Editing an antibody Fv against a bacterial DUF2188 domain-containing protein

The starting design is an antibody Fv whose heavy chain (HC) and light chain (LC) both rest on the target, a bacterial DUF2188 domain-containing protein, or possibly one domain of it. All structures and binding effects described here are computed estimates, and none has been checked by experiment.

Target sequence: MTNSYAPEVQCDHSGKWYGNALRFASESEAQKNVRDLASRWTLVHNTRVVPSEDPPNYRWDDTLGLVRITGGDDKHVAPDHTATL

Starting design: VH: DVQLQESGPSLVKPSQTLSLTCSVTGDSIINEPSSWIRKFPGNRLEYMGYVFNPGSIAYNPSLKSRISITRDTSKNQYYLDLNSVTTEDTATYYCANGAPSYWGQGTLVTVSA VL: DIVLTQSPATLSVTPGNSVSLSCRASQSVSNWLHWYQQKSHESPRLLIKYASTLESGIPSRFSGSGSGTDFTLSINSVETEDFGMYFCQQSYDTPVTFGGGTKLEIK

Predicted structure:
């Protein structure tokens, strides 16, 4: 069951995807976040957004950027859909 | 504005573990990678590694299993542990995030008997 | 590892003149080459990303060019605040590597 969307990046040619603890309520917000990261982090070769069962913890504001939602938890640890990575 | 500040010992004896802390203000470290870079005497820079998420870590192979980079998002801090240091690890250590676009001021760590 | 070789090691210039700094990669890095400035007693500052894209807030007298293995940082009309070290860095492949630097100093 999808409750949020998580940004992921590739930072080399290994094919490995790297995630973080951010979970957005919409795919659009996660895409904005990960594209902003790619514009600021020169190791980012590719980006994607994957569905997650974790509850959302942040939203993306077009002016303020990353904003914690009420009750958002920075410590999501649930495996993404690619837990073998 | 994002600001990073390194803290830790300035002198470490050979064979010990060098432990440094990076304190970040102005943005959450959850939002971008947390990295360590060092500058040796003679101006050579080495990208030591980064952590993007608890399970998303990349280290420079030259440091092999000697390096550990960890984070505490509740304190907005991240850490460097470098084991079994030698005098060749004497360098100015920078924490950095982003591109890296934001660098700390750097801290000189001398490894000497 | 991808080796970045910067030349010259030291470049002496009178303010107002223009200079070019070279960075050569041991294998192609496409456009994944970035330039940093480090002034005395300061932290490095990103100038140019992806070979030629000027970072926000960097003066337009800085420009970058090249792709593949040969890259150039150009500074038109050097100002006194520009003296210091310049490093190239590749993010094409792991490990990330830096060039040895070029020291830009007053003539």
């Amino acid at each position: 069951m999808t409750n949020s969307y998580a940004p992921e990046v590739q930072c080399d040619h290994s094919g490995k995807w790297y995630g973080n603890a951010l979970r957005f309520a919409s795919e659009s917000e996660a895409q904005k976040n990960v594209r902003d990261l790619a514009s600021r982090w020169t190791l980012v070769h590719n980006t994607r957004v994957v569905p997650s069962e974790d509850p959302p913890n942040y939203r993306w504001d077009d002016t303020l950027g990353l904003v914690r939602i009420t009750g958002g938890d920075d410590k999501h640890v649930a495996p993404d859909h690619t837990a073998t990575l | 504005d994002v600001q990073l500040q390194e803290s830790g010992p300035s002198l470490v004896k050979p064979s010990q573990t060098l432990s440094l802390t990076c304190s970040v203000t102005g943005d959450s470290i959850i939002n971008e990678p947390s990295s360590w870079i060092r500058k040796f005497p003679g101006n050579r820079l080495e990208y030591m590694g980064y952590v993007f998420n608890p399970g998303s870590i990349a280290y420079n192979p030259s440091l092999k299993s000697r390096i550990s980079i960890t984070r505490d998002t509740s304190k907005n801090q991240y850490y460097l542990d470098l084991n079994s240091v030698t005098t060749e690890d004497t360098a100015t250590y920078y924490c950095a995030n982003g591109a890296p676009s934001y660098w700390g001021q750097g801290t000189l760590v001398t490894v000497s008997a | 590892d991808i080796v970045l070789t910067q030349s010259p090691a030291t470049l002496s210039v009178t303010p107002g003149n223009s200079v070019s700094l070279s960075c050569r990669a041991s294998q192609s890095v496409s456009n994944w080459l970035h330039w940093y400035q480090q002034k005395s007693h300061e932290s490095p500052r990103l100038l140019i990303k992806y070979a030629s894209t000027l970072e926000s807030g960097i003066p337009s007298r800085f420009s970058g060019s090249g792709s593949g293995t040969d890259f150039t940082l150009s500074i038109n009309s050097v100002e006194t605040e520009d003296f210091g070290m310049y490093f190239c860095q590749q993010s094409y492949d792991t490990p990330v590597t830096f060039g040895g630097g070029t020291k830009l100093e007053i003539k």

Numbering runs sequentially along each chain and follows no antibody scheme. Binder residues carry HC or LC, and residues with neither belong to the target.

The heavy chain covers a largely hydrophobic surface. In CDR-H2, HC Phe52 lies among Val9, Tyr18, Gly19, Asn20, Leu37 and Trp41, while HC Tyr50 meets Cys11, Trp41 and Leu43. In CDR-H1, HC Ile30 touches Ala21, Leu22, Tyr58 and Asp74, HC Asn31 hydrogen bonds to Asn33, and HC Glu32 forms a salt bridge with Arg40. The backbone of HC Ala99, in CDR-H3, bonds to Arg40 and Thr42. The light chain holds the stretch from Thr42 to His45 and reaches Asp12 and His13 with CDR-L3.

At each step, a script edits the best design so far, called the incumbent, and the result is compared with it.

Step 1 is HC A99N, which scores level with the incumbent, still the starting design. Asparagine keeps the backbone bonds that alanine makes where the target's helix ends at Arg40. Its side chain also lies against Arg40 and Thr42 and bonds to the backbone from Arg40 to Thr42. An amide suits such exposed backbone, but burying it means giving up water, which may cancel the gain. The edit is set aside.

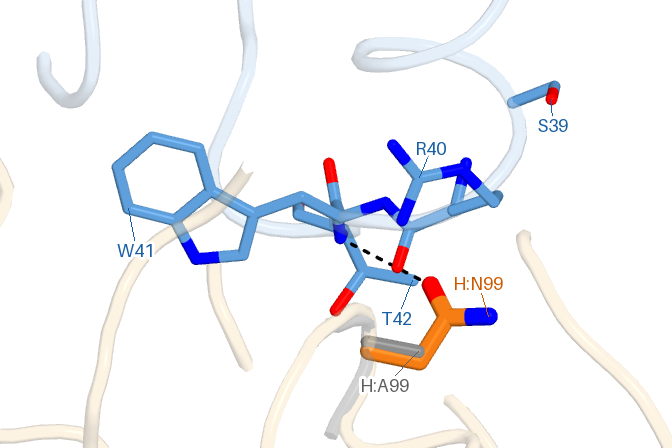
HC A99N beside Ser39, Arg40, Trp41 and Thr42, with the old side chain in gray, the new one in orange and target residues in blue. Throughout, dashed lines are the polar contacts of just the one model drawn; the text follows the consensus of the predictions, so the two can differ.

Step 2, HC S28N, also scores on a par with the incumbent. The CDR-H1 serine has no lasting hold on the target, whereas the longer asparagine reaches Tyr58 with a hydrogen bond. Elsewhere, HC Tyr50 loses Cys11, HC Phe52 loses Tyr18, and LC Thr94 loses its bond to Asp12. The new bond may merely offset those losses, and serine stays.

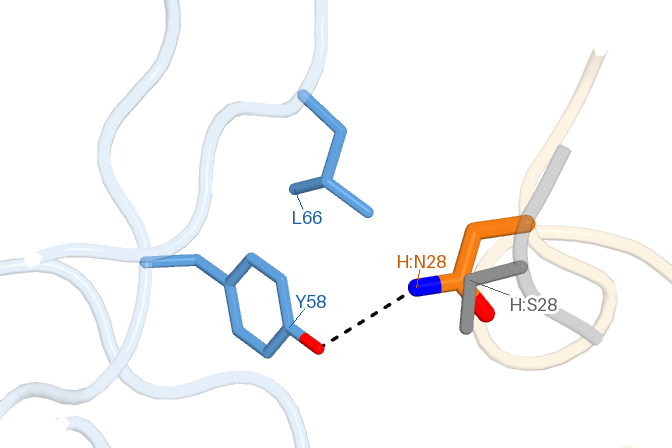
HC S28N with Tyr58 and Leu66.

In step 3, HC A99Y scores below the incumbent. Tyrosine preserves alanine's backbone bonds and lays its ring along Ser39 to Thr42, but the Fv settles differently on the target. HC Asn31 no longer bonds to Asn33, HC Tyr50 leaves Cys11, and HC Phe52 leaves Val9. Since alanine and asparagine both fit, the ring is probably too bulky for this spot. It is discarded.

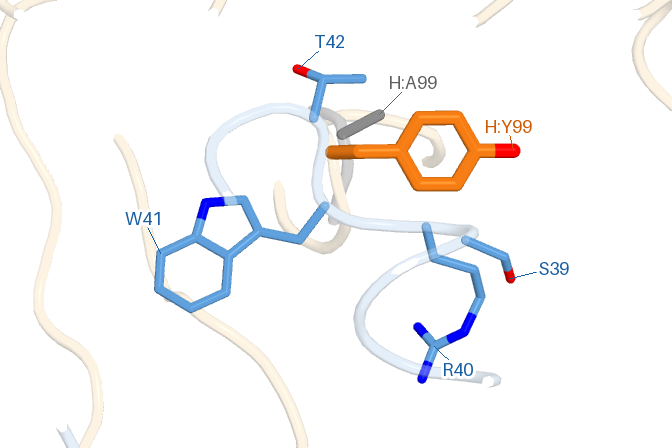
HC A99Y with Ser39, Arg40, Trp41 and Thr42.

Step 4 combines HC A99N with LC Y92D, and the pair scores above the incumbent. HC Asn99 repeats the contacts of step 1. In CDR-L3, LC Tyr92 leans on His13 and bonds through its backbone to His13 and His45. Aspartate retains all of this and adds a side-chain hydrogen bond to His13, a natural partner for a carboxylate. Because HC A99N alone makes no clear difference, the gain likely needs LC Y92D, though whether that edit would suffice alone is untested. Both are carried forward.

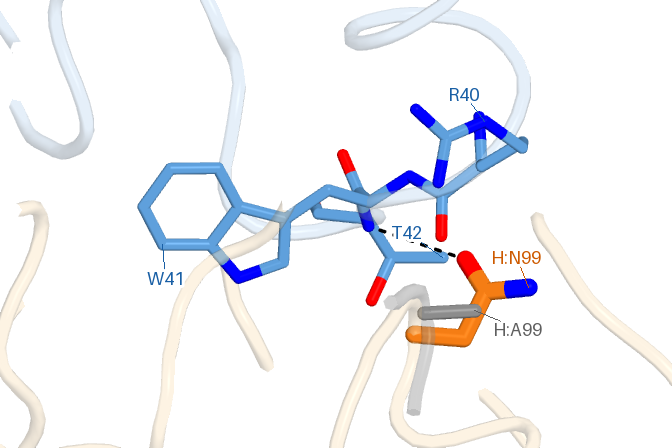
HC A99N, one edit of the pair, with Arg40, Trp41 and Thr42.

With HC I57A, step 5 scores even with the new incumbent. In the incumbent's model, this CDR-H2 isoleucine touches Asp80 and pairs its backbone with that of Ala83, in the target's C-terminal tail. Alanine only grazes Thr82 and Ala83, while HC Tyr50 picks up Leu85 and HC Pro61 picks up Thr84. The tail seems able to rearrange at little cost. Isoleucine remains.

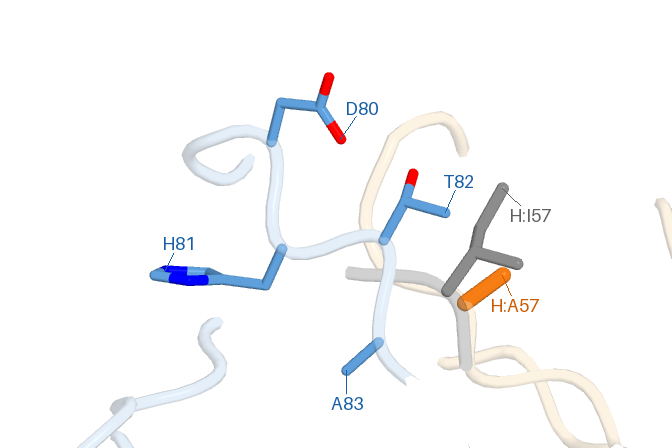
HC I57A with the tail residues Asp80, His81, Thr82 and Ala83.

Step 6 tries HC I30Y and scores below the incumbent. Isoleucine fits against Ala21, Leu22 and Tyr58. Tyrosine touches and hydrogen bonds to Tyr58 but gives up Ala21 and Leu22. Next door, HC Asn31 loses both Asn33 and Leu66, although HC Pro33 gains Leu37. A compact, branched side chain appears to suit this hydrophobic patch better than a long ring with a polar tip, and the edit is dropped.

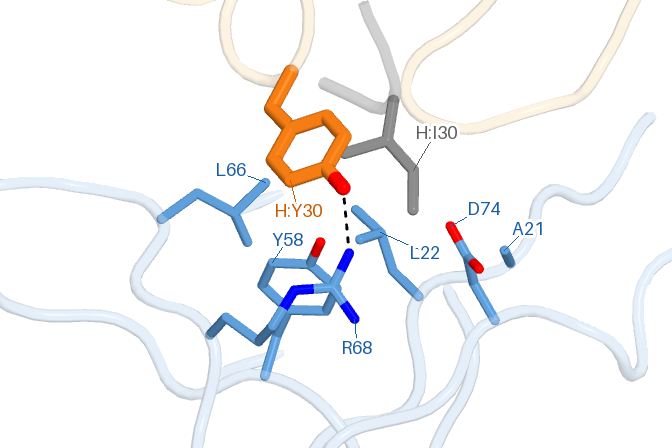
HC I30Y with Ala21, Leu22, Tyr58 and Leu66 among the nearby target residues.

HC Y59L, in step 7, scores neither above nor below the incumbent. The tyrosine, at the end of CDR-H2, just brushes Leu85. With leucine, the two backbones hydrogen bond, and HC Tyr50 also reaches Leu85. Against this, HC Ile30 loses Ala21, HC Asn31 loses its bond to Asn33, and HC Asn99 no longer nestles against Arg40. The changes appear to balance, and the incumbent stands.

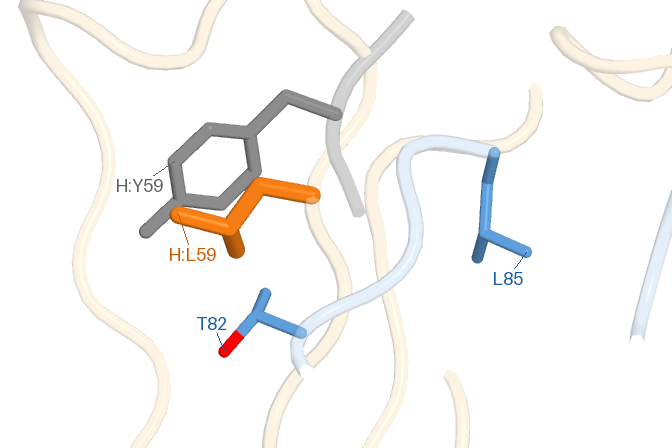
HC Y59L with Thr82 and Leu85.

Step 8 makes HC I57L, and the score is essentially unchanged. Leucine is the same size as isoleucine but branches differently. It loses the Asp80 contact and the backbone bond to Ala83, which it now only skims. Together with step 5, this suggests that holding the tail here adds little to predicted binding. The edit is not kept.

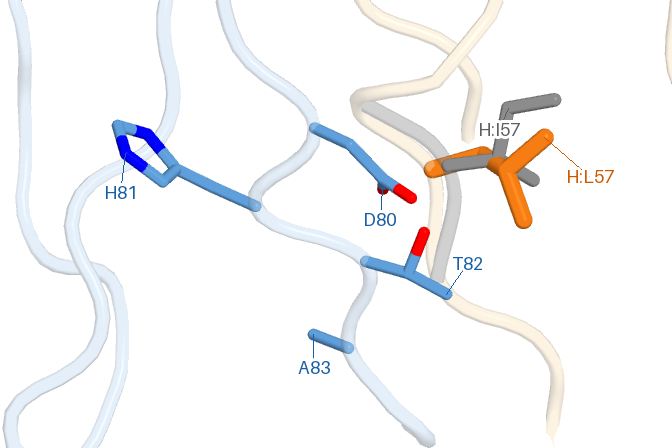
HC I57L with Asp80, His81, Thr82 and Ala83.

In step 9, LC S91D scores level with the incumbent. This CDR-L3 serine bonds to the Thr42 backbone, touches Leu43, and bonds through its own backbone to His45. Aspartate keeps the Leu43 and His45 contacts while bonding to the Thr42 side chain and the Leu43 backbone. LC His34 gains a bond to Thr42 and LC Lys49 touches it, but LC Val96 loses Leu43. The cost of partly burying a charge may use up what the added bonds provide, and serine is retained.

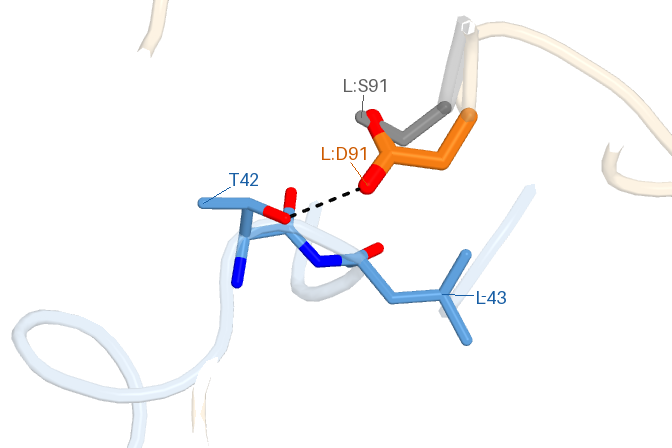
LC S91D with Thr42 and Leu43.

Step 10 is HC Y50F, which scores above the incumbent. There, the tyrosine contacts Trp41 and Leu43. Phenylalanine keeps these and also meets Cys11 and Tyr18, and HC Ala58 comes against Tyr18 too. The edit removes only a hydroxyl, which has no hydrogen bond to the target. The likely explanation is that a wholly nonpolar ring settles more closely into these hydrophobic surroundings. This design becomes the incumbent.

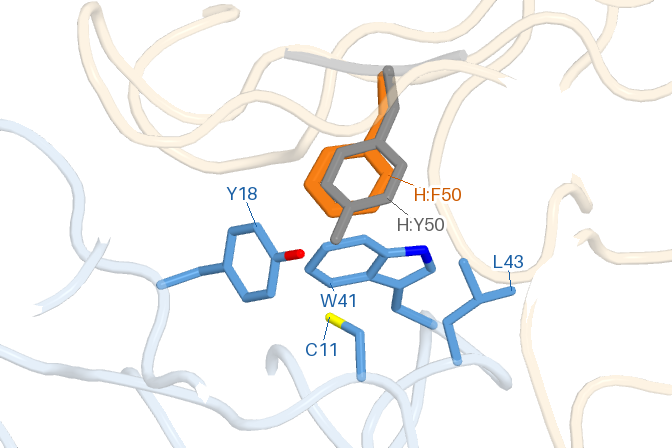
HC Y50F with Cys11, Tyr18, Trp41 and Leu43.

Step 11 pairs HC S28I with HC G98Y and scores about the same as the incumbent. Where serine hardly reaches Tyr58, isoleucine rests on Tyr58 and Leu66. In CDR-H3, glycine has only slight contact with Arg40 and Trp41, whereas tyrosine lies against both, reaches Leu37 and bonds to Arg40. HC Asn53 also gains a bond to the Ala21 backbone. However, HC Glu32 loses its salt bridge with Arg40, and HC Asn99 its backbone bond to Thr42. The ring may be competing with the glutamate for Arg40, but the effects of the two edits cannot be separated. Neither is adopted.

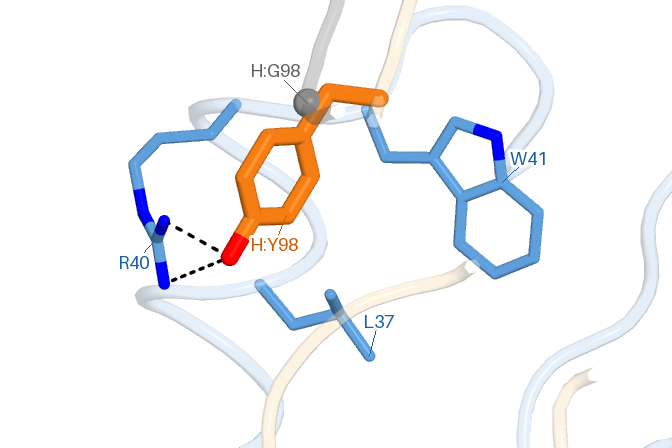
HC G98Y, one edit of the pair, with Leu37, Arg40 and Trp41.

HC N53G, in step 12, scores above the incumbent. The CDR-H2 asparagine touches Asn20 and Ala21 and bonds to the His76 backbone, while glycine makes only faint contact with Gly19 and Asn20. HC Pro54 gains Ala78, HC Ile30 loses Asp74, and HC Glu32 sits less closely against Arg40. These contacts do not readily explain the improvement. Glycine allows backbone angles that other residues resist, so it may ease the turn beside HC Phe52. The edit is carried forward.

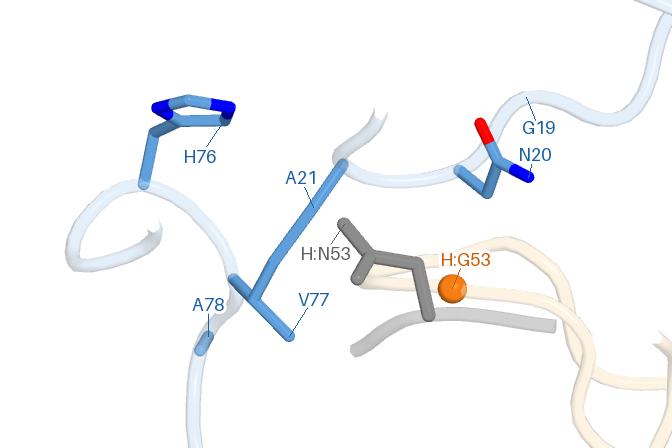
HC N53G with Gly19 to Ala21 and His76 to Ala78.

Step 13 tries LC S91A, which ties with the incumbent. Alanine cannot make serine's bond to the Thr42 backbone, but it keeps the Leu43 contact and the backbone bond to His45. Serine, aspartate and alanine all share those last features, which suggests that the hydroxyl is dispensable. The incumbent is unchanged.

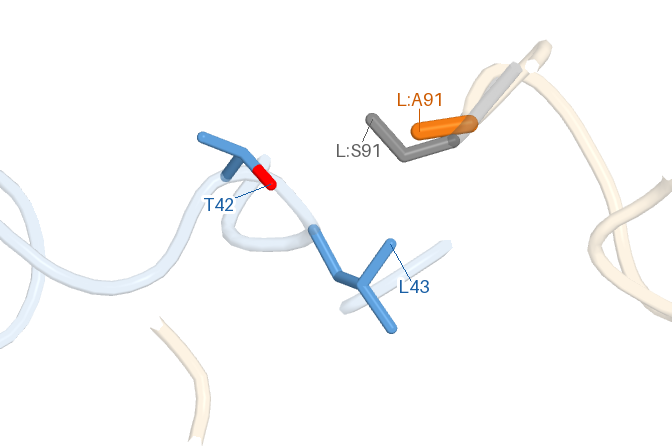
LC S91A with Thr42 and Leu43.

In step 14, LC V96S scores alongside the incumbent. The CDR-L3 valine presses on Leu43, which the smaller, polar serine scarcely reaches. HC Tyr47 moves into contact with Leu43, perhaps making up for it. LC Lys49 also gains a bond to the Ser39 backbone, while HC Asn31 loses a backbone bond to Arg40. Valine stays.

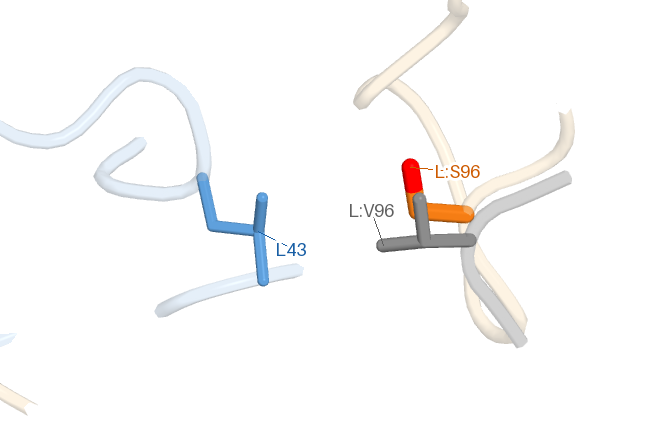
LC V96S with Leu43.

LC Y50T, in step 15, leaves the score about where it is. The CDR-L2 tyrosine lies against Thr42, and threonine has no consistent contact with the target. HC Asn99 and LC Lys49 gain bonds to the backbones of Arg40 and Ser39 respectively, while LC Asp92 loses its backbone bond to His45 and LC Thr94 eases away from Asp12. The ring appears replaceable, but the edit brings no benefit and is set aside.

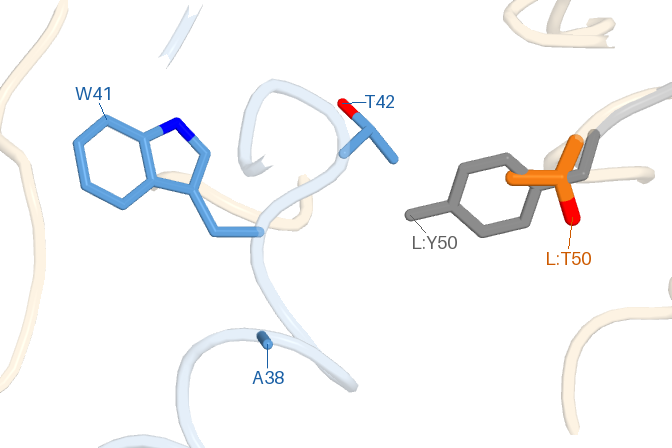
LC Y50T with Ala38, Trp41 and Thr42.

Step 16 joins LC Q89Y and LC D93R, both in CDR-L3, and scores level with the incumbent. Glutamine and tyrosine alike only graze Thr42 and Leu43. LC Asp93 touches His13 and sits near the similarly charged Asp12. Arginine removes that repulsion, yet forms no salt bridge and nearly loses His13. Elsewhere, HC Ile30 regains Asp74, LC Lys49 bonds to the Ser39 backbone, LC Ser91 closes on Thr42, and HC Pro54 loses Ala78. With no net gain, neither edit is kept.

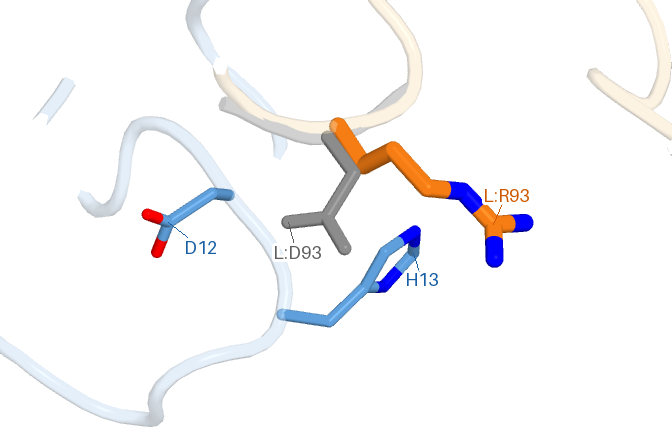
LC D93R, one edit of the pair, with Asp12 and His13.

The best design overall is the incumbent from step 12, carrying HC Y50F, HC N53G, HC A99N and LC Y92D. It scores far above the starting design, and its interface is predicted with confidence.

Final design: VH: DVQLQESGPSLVKPSQTLSLTCSVTGDSIINEPSSWIRKFPGNRLEYMGFVFGPGSIAYNPSLKSRISITRDTSKNQYYLDLNSVTTEDTATYYCANGNPSYWGQGTLVTVSA VL: DIVLTQSPATLSVTPGNSVSLSCRASQSVSNWLHWYQQKSHESPRLLIKYASTLESGIPSRFSGSGSGTDFTLSINSVETEDFGMYFCQQSDDTPVTFGGGTKLEIK

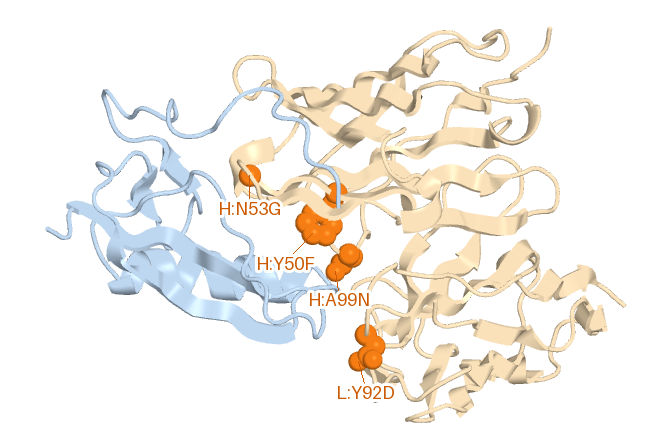
The whole final complex, with the target in pale blue, the binder in pale orange and the side chains that differ from the start as orange spheres.

For this target, the predictions favor nonpolar aromatic rings at HC 50 and HC 52, covering the surface formed by Val9, Cys11, Tyr18, Leu37, Trp41 and Leu43. They favor a branched hydrophobic residue at HC 30, against Ala21, Leu22 and Tyr58, and glycine over asparagine at HC 53. Aspartate at LC 92, facing His13, is favored in combination with asparagine at HC 99, whose backbone pairs with Arg40. The best model also retains the salt bridge from HC Glu32 to Arg40 and the backbone bonds from LC 91 and LC 92 to His45, though no step isolates their value.

The predictions argue against tyrosine at HC 30 or HC 99, where added bulk comes with lost contacts elsewhere, and against a ring hydroxyl at HC 50. The edits tried at HC 28, 57 and 59 and at LC 50, 91 and 96 are tolerated without improving predicted binding, so reaching for the C-terminal tail or simply adding hydrogen bonds is unlikely to be enough.